The target is the VCBS repeat-containing protein from Adineta ricciae.

Target sequence: MLYSSDYSPQSLAMGDFNNDNLMDITTANYNNDNIDIYFGYGNGTFYLNNITLETGSQTKPYAIAVGMFNNDTFLDIIVVNYGSNNVGIFLGYGDGSFMDMKVFAIGYGSLPFSILPGHFNNDQMLDFVVANEGTDNLKIFLQTC

Starting antibody Fv, numbered sequentially along each chain: VH: EVQLQQSGAELVKPGASVKLSCTASGFPSTDYDIHWVKQRPEKGLEWIGRIHMEVGDTKYDPKFQDKATITADTSSNTAYLQLSSLTSEDTAVYYCAGNDNWGLEYWGQGTTLTVSS VL: DIQMTQSPASLSASVGETVTITCRASGNRAIYVAWYQQKQGKSPQLLVYNTKKLADGVPSRFSGSGSGTQYSLKINSLQPEDFGSYYCQHEHPFSYTFGGGTKLEIK

Predicted complex (target, then binder):
Amino acid sequence: MLYSSDYSPQSLAMGDFNNDNLMDITTANYNNDNIDIYFGYGNGTFYLNNITLETGSQTKPYAIAVGMFNNDTFLDIIVVNYGSNNVGIFLGYGDGSFMDMKVFAIGYGSLPFSILPGHFNNDQMLDFVVANEGTDNLKIFLQTC
Amino acid sequence: EVQLQQSGAELVKPGASVKLSCTASGFPSTDYDIHWVKQRPEKGLEWIGRIHMEVGDTKYDPKFQDKATITADTSSNTAYLQLSSLTSEDTAVYYCAGNDNWGLEYWGQGTTLTVSS
Amino acid sequence: DIQMTQSPASLSASVGETVTITCRASGNRAIYVAWYQQKQGKSPQLLVYNTKKLADGVPSRFSGSGSGTQYSLKINSLQPEDFGSYYCQHEHPFSYTFGGGTKLEIK
């Protein structure tokens, strides 16, 4: 019921964004240059209104992931912006609200389309890997203390 | 067209409780919220809380957590605001407002509550 | 959580002038803001939702804008029917905090 033909999400991810122990959903909306966040009631339905966060004109967000990307316990959202060749991070406050998107450039012509969070060095900080269609490579973003 | 009809004015004594009602018509489904808003002339609009009419989920402004109880009867499309332990600070106009999308698009006419000793 | 600080508290302007009312959100959060008009003795009416979107039937002389902590309602070419009180509101599924209001008087 929450899936609309008016939106064509390219990717989605699950998490608890408001710390109520109920699963929520976030979607990357390629054609609309935004992401959505739907908060669950825990019964397979969601709150009436979703939150929509802008990724910026012509960003074309293609892939989305969730994780704890700073030194708090609040779930964050990371989005790959195919059209603007960058990665965006929305830092969560744990109450269902988020900071404005922080932008990390990848490089001209990269056309990033996929992302994988993980621990790729010895610092135990969550990192991520981005696959780039336009440059045919992987870019690793190492989060440091 | 969506319409919200509120119950009539109330005059009550301090320490009592009161229950105000808001009946909705014209929403295309039961997937909508009813909000309650308090207005004293010098304080402007204050959001009290909301209820989802199908699910029954409530959210409150912390300021009203111990003052207000919002309930609903889905079969009659009616939401209720119960205010307890009334004081002169509770004298106000109380609006209900409804939405099935962003923005509080639909408003009732308001109910005047007077708490007088 | 979010406090909405609205300014000015009152404003006088002439028909034909352009005015701007502002709200500042507490904290560094990505939020949406709604704006309401309330004429004396009447219920509030929605003007703007999702920061920039005009509600049905609202004249195009009204516009909303903002991001981060600063949000504005702009009224171009004031008309006599525009006097009244204006309120901003934080829009979130869990919280709907109003600003303190702005009384607009038309000279």

All structures and outcomes here are computed, so every statement about binding is a prediction, not a measurement.

## Mutant 1

Problem: With the starting design as the reference, what happens with N to F at heavy-chain position 101 (CDR-H3) and R to I at light-chain position 29 (CDR-L1)?

Solution: The pair is predicted to be neutral, so the reference stands. N101 only grazes target L48 and N49, whereas R29 lies against Y93 and S97, hydrogen-bonds to S97 and forms a salt bridge with D95. Neither new residue holds a steady contact. New contacts from CDR-L3 to target N49 and N50 may compensate.

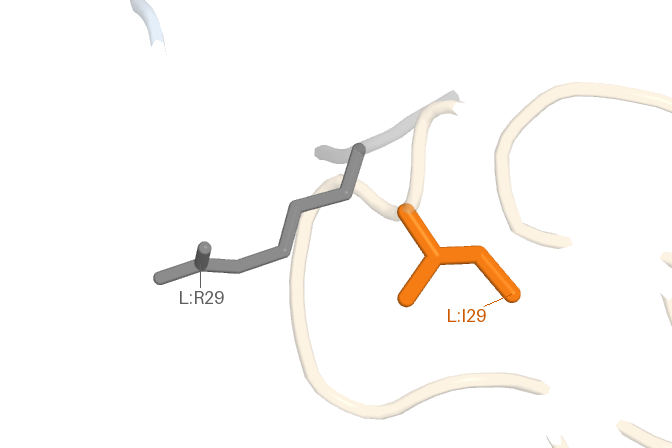
Light-chain R to I at position 29, with the old binder overlaid on the new pose (old side chain gray, new orange, target residues blue, though none is near enough to draw here). These views use one predicted model apiece and draw its polar contacts as dashes; the text follows the consensus of the predictions, so the two can differ.

## Mutant 2

Problem: How does the light chain fare with Y to L at position 32 (CDR-L1) and F to H at position 94 (CDR-L3)?

Solution: Predicted binding is much weaker, and the complex cannot be modelled reliably. In the reference, Y32 touches target T52 and hydrogen-bonds to its backbone, while F94 nestles against N18, F39 and Y47. The more polar histidine may suit that aromatic patch poorly.

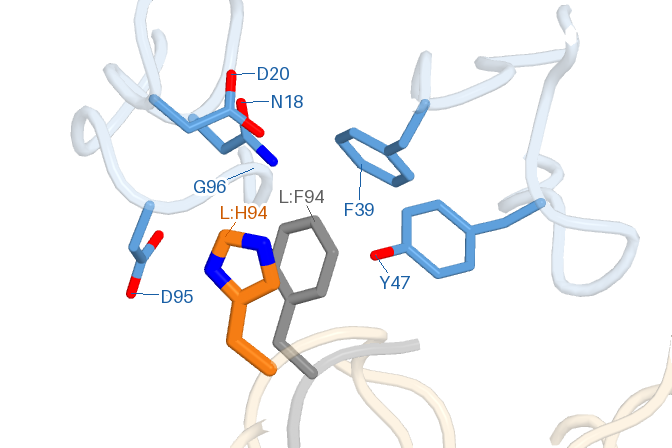
Light-chain F to H at position 94, near target N18, F39 and Y47.

## Mutant 3

Problem: What follows from D to N at heavy-chain position 57 (CDR-H2) with F to V at light-chain position 94?

Solution: The result is a large predicted loss, with no dependable binding geometry. D57 touches target Y41 and hydrogen-bonds to Y47; asparagine keeps its shape but drops the charge. Valine may be too small to cover the patch under F94, though either replacement could be responsible.

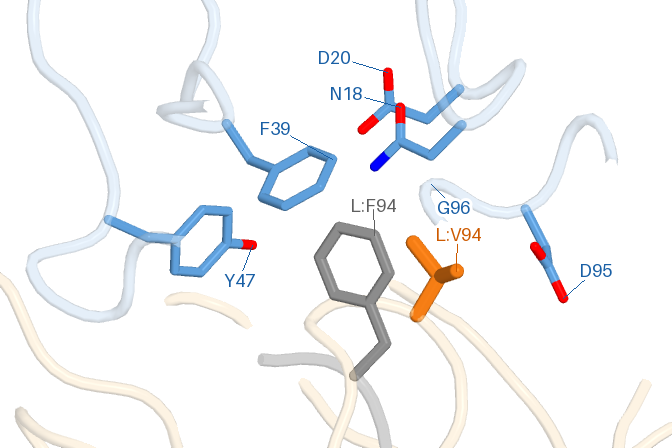
Light-chain F to V at position 94, beside target N18, F39 and Y47.

## Mutant 4

Problem: What do Y to S at position 32 and Y to E at position 96 (CDR-L3) do in the light chain?

Solution: This mutant is predicted to bind better and becomes the reference. S32 still touches target T52, without the backbone hydrogen bond. Y96 has no steady partner, and E96 just reaches target N49. Elsewhere, light-chain A30 gains contact with L53 and light-chain K52 bonds to the target N32 backbone, while heavy-chain D57 loses its bond to Y47. Shedding two bulky rings may let the antibody settle differently.

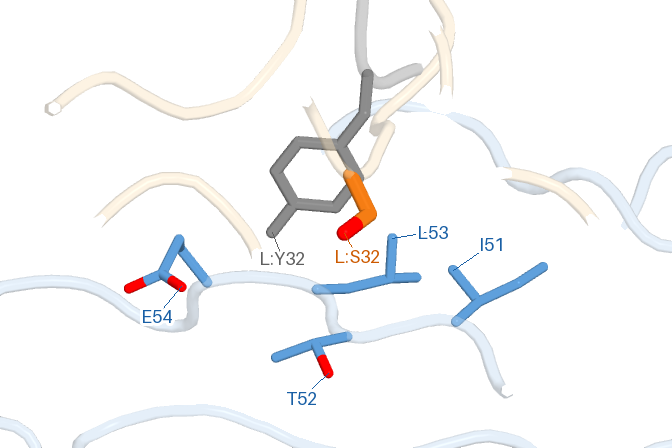
Light-chain Y to S at position 32, beside target I51, T52 and L53.

## Mutant 5

Problem: What is the effect of light-chain R to I at position 29 with H to D at position 92 (CDR-L3)?

Solution: The pair is expected to reduce affinity sharply, and the pose becomes uncertain. H92 rests on target F39 and I51 and hydrogen-bonds to the G96 backbone. Since I29 is tolerated in mutant 1, suspicion falls on aspartate, which would put a charge against hydrophobic side chains.

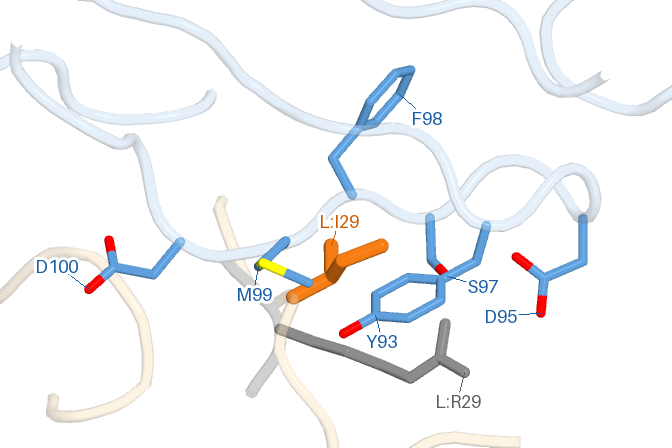
Light-chain R to I at position 29, overlaid on the reference pose near target Y93, D95 and S97.

## Mutant 6

Problem: How does CDR-L1 respond to R to Y at light-chain position 29 and A to V at position 30?

Solution: Predicted binding is far weaker, with no trustworthy pose. Tyrosine cannot reproduce the salt bridge from R29 to target D95. A30 fits against target L53 and F90 and makes a backbone-to-backbone hydrogen bond with F98, which branched valine might disturb. This mutant alone cannot separate the two effects.

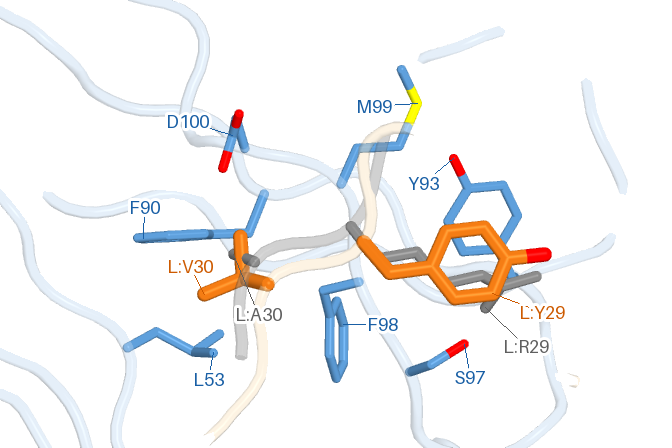
Light-chain R to Y at position 29 and A to V at position 30, near target L53, F90, Y93 and F98.

## Mutant 7

Problem: What comes of D to S at heavy-chain position 57 with F to W at light-chain position 94?

Solution: The combination is predicted to be strongly deleterious, and its placement on the target is unresolved. Serine offers target Y41 less surface than D57 does. Tryptophan stays aromatic but may be too large for the F94 site at target N18, F39 and Y47.

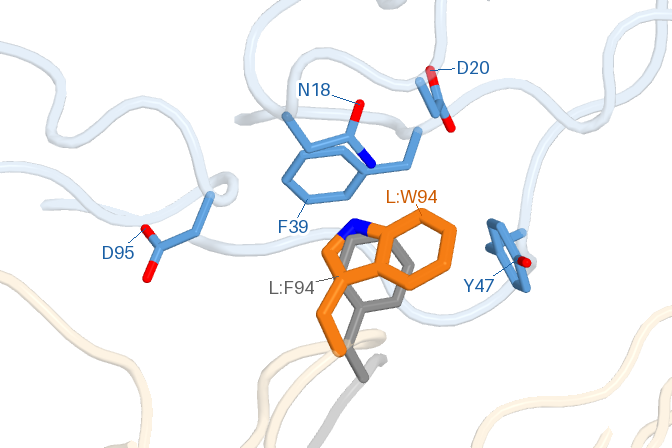
Light-chain F to W at position 94, next to target N18, F39 and Y47.

## Mutant 8

Problem: How does the heavy chain fare with Y to W at position 32 (CDR-H1) and R to E at position 50 (CDR-H2)?

Solution: The mutant is predicted to bind much worse, and no reliable pose emerges. Y32 only brushes target L48, while R50 lies against Y47. Arginine suits an aromatic neighbor better than glutamate does, so the charge reversal is a plausible cause, although the larger tryptophan may contribute.

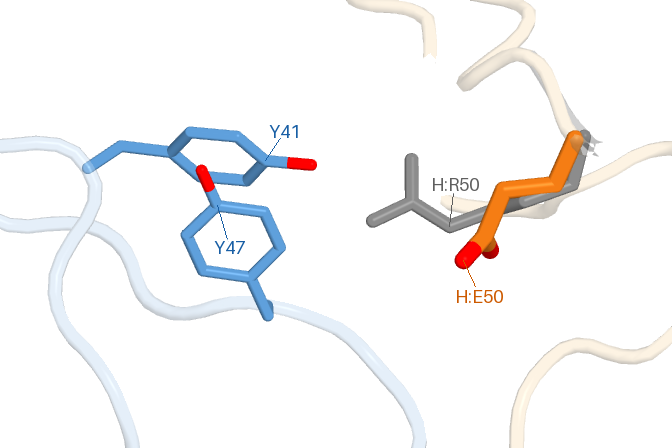
Heavy-chain R to E at position 50, overlaid on the reference pose beside target Y41 and Y47.

## Mutant 9

Problem: What happens with light-chain R to K at position 29 and Y to I at framework position 49?

Solution: Predicted binding is about the same, and the reference stays. K29 keeps the contacts with target Y93 and S97 but lacks the D95 salt bridge. I49 loses tyrosine's hydrogen bond to target D6. New bonds may offset these losses: light-chain K53 forms a salt bridge with D6, and light-chain S32 and N50 bond to T52.

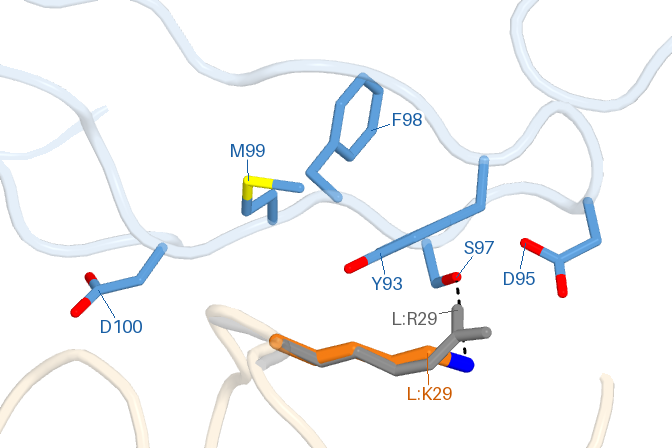
Light-chain R to K at position 29, near target Y93, D95 and S97.

## Mutant 10

Problem: What results from D to G at heavy-chain position 57 and P to V at light-chain position 93 (CDR-L3)?

Solution: There is a large predicted loss, with no credible model of the complex. Glycine removes the side chain that meets target Y41, and valine replaces the proline ring lying against F39 and Y47. Both replacements could also loosen their loops.

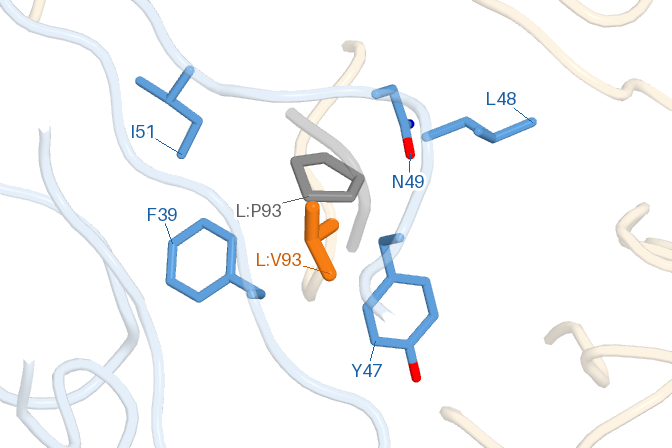
Light-chain P to V at position 93, beside target F39 and Y47.

## Mutant 11

Problem: What does W to N at heavy-chain position 102 (CDR-H3) do?

Solution: The replacement is expected to enhance affinity and joins the reference. W102 touches target N50 and I51 and hydrogen-bonds to N50. N102 gives up I51 but bonds to both the side chain and the backbone of N50. A compact amide that can donate and accept hydrogen bonds appears to suit this polar loop better than a large ring.

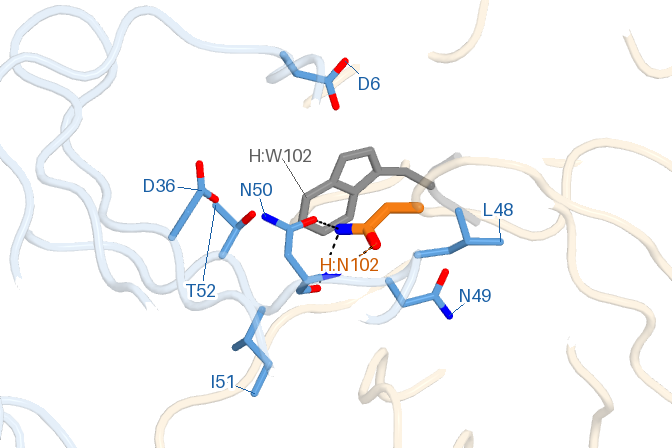
Heavy-chain W to N at position 102, near target N49, N50 and I51.

## Mutant 12

Problem: How do S to R at position 32 and T to W at position 51 (CDR-L2) affect the light chain?

Solution: Together they are predicted to be strongly deleterious. S32 touches target T52; R32 adds contact with I51 and hydrogen bonds to T52 and the N50 backbone. W51 keeps threonine's contact with target E54 and adds T52. These gains do not explain the result. The added bulk may shift the fit, since heavy-chain N102 no longer rests against N50 and light-chain A30 leaves L53.

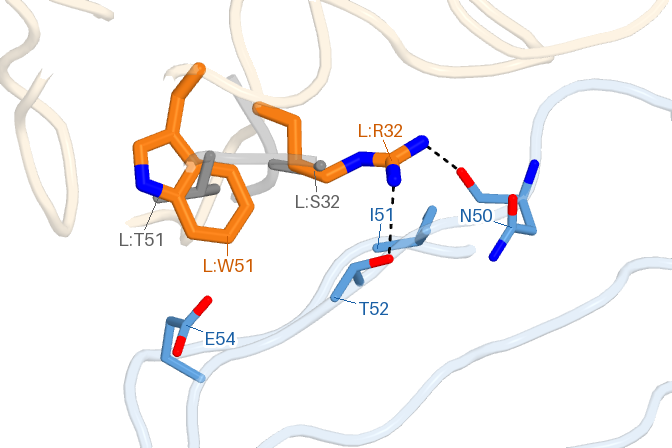
Light-chain S to R at position 32 and T to W at position 51, near target N50, I51, T52 and E54.

## Mutant 13

Problem: What follows from N to W at heavy-chain position 102 with A to T at light-chain position 30?

Solution: Predicted binding is much weaker. W102 touches target N50 without asparagine's hydrogen bonds. T30 keeps L53 and the F98 backbone bond and gains a bond to D100, but loses F90. Restoring tryptophan undoes mutant 11, yet this drop exceeds that gain, suggesting that a branched residue at position 30 also fits poorly.

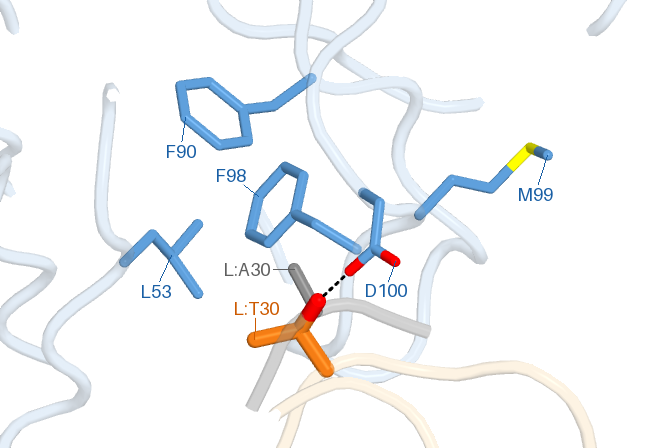
Light-chain A to T at position 30, near target L53, F90, F98 and D100.

## Mutant 14

Problem: What is the effect of N to Q at heavy-chain position 99 (CDR-H3) with R to Y at light-chain position 29?

Solution: The pair gives a predicted gain and becomes the reference. Q99 rests against target N49 instead of hydrogen-bonding to it, and heavy-chain N102 now touches N49 too. Y29 keeps contact with target Y93 and S97 without arginine's polar bonds, perhaps favoring ring-to-ring contact. Neither replacement can be credited alone, but tolerance of Y29 points to valine as the likelier problem in mutant 6.

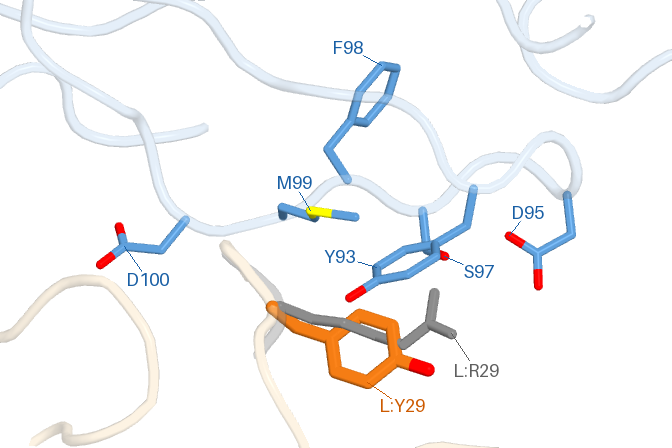
Light-chain R to Y at position 29, beside target Y93, D95 and S97.

## The resulting design

Mutant 14 is the best overall and is predicted to bind far better than the start, with a confidently modelled interface. It carries heavy-chain Q99 and N102 and light-chain Y29, S32 and E96.

Final sequence: VH: EVQLQQSGAELVKPGASVKLSCTASGFPSTDYDIHWVKQRPEKGLEWIGRIHMEVGDTKYDPKFQDKATITADTSSNTAYLQLSSLTSEDTAVYYCAGQDNNGLEYWGQGTTLTVSS VL: DIQMTQSPASLSASVGETVTITCRASGNYAISVAWYQQKQGKSPQLLVYNTKKLADGVPSRFSGSGSGTQYSLKINSLQPEDFGSYYCQHEHPFSETFGGGTKLEIK

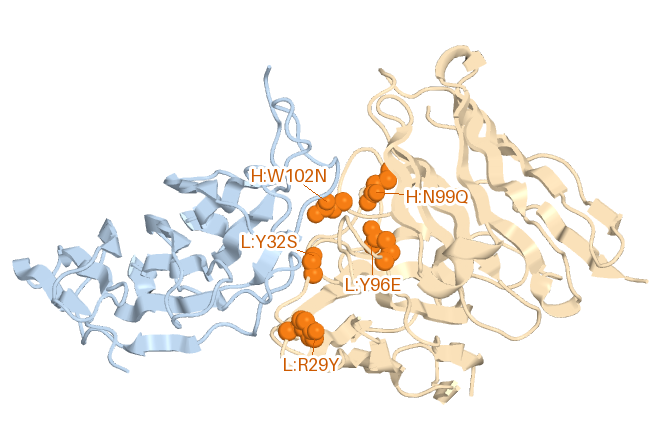
The final complex, with the target pale blue, the binder pale orange and side chains that differ from the start as orange spheres.

## What the predictions favor

Against the hydrophobic patch of target F39, Y47 and I51, the predictions favor keeping the rings of light-chain H92, P93 and F94, with heavy-chain R50 at Y47 and D57 at Y41. Every mutant altering these has a large predicted loss, though each carries two replacements.

At target N49 and N50, they favor polar side chains: most clearly heavy-chain N102, accompanied by heavy-chain Q99 and light-chain E96. Light-chain position 30 appears to need a small alanine beside L53 and F90. Light-chain position 29 is more permissive, and its salt bridge to D95 seems dispensable.

The predictions argue against branching at light-chain position 30, a negative charge at light-chain 92 or heavy-chain 50, and adding bulk at light-chain 32 and 51 together, even when that bulk makes new contacts.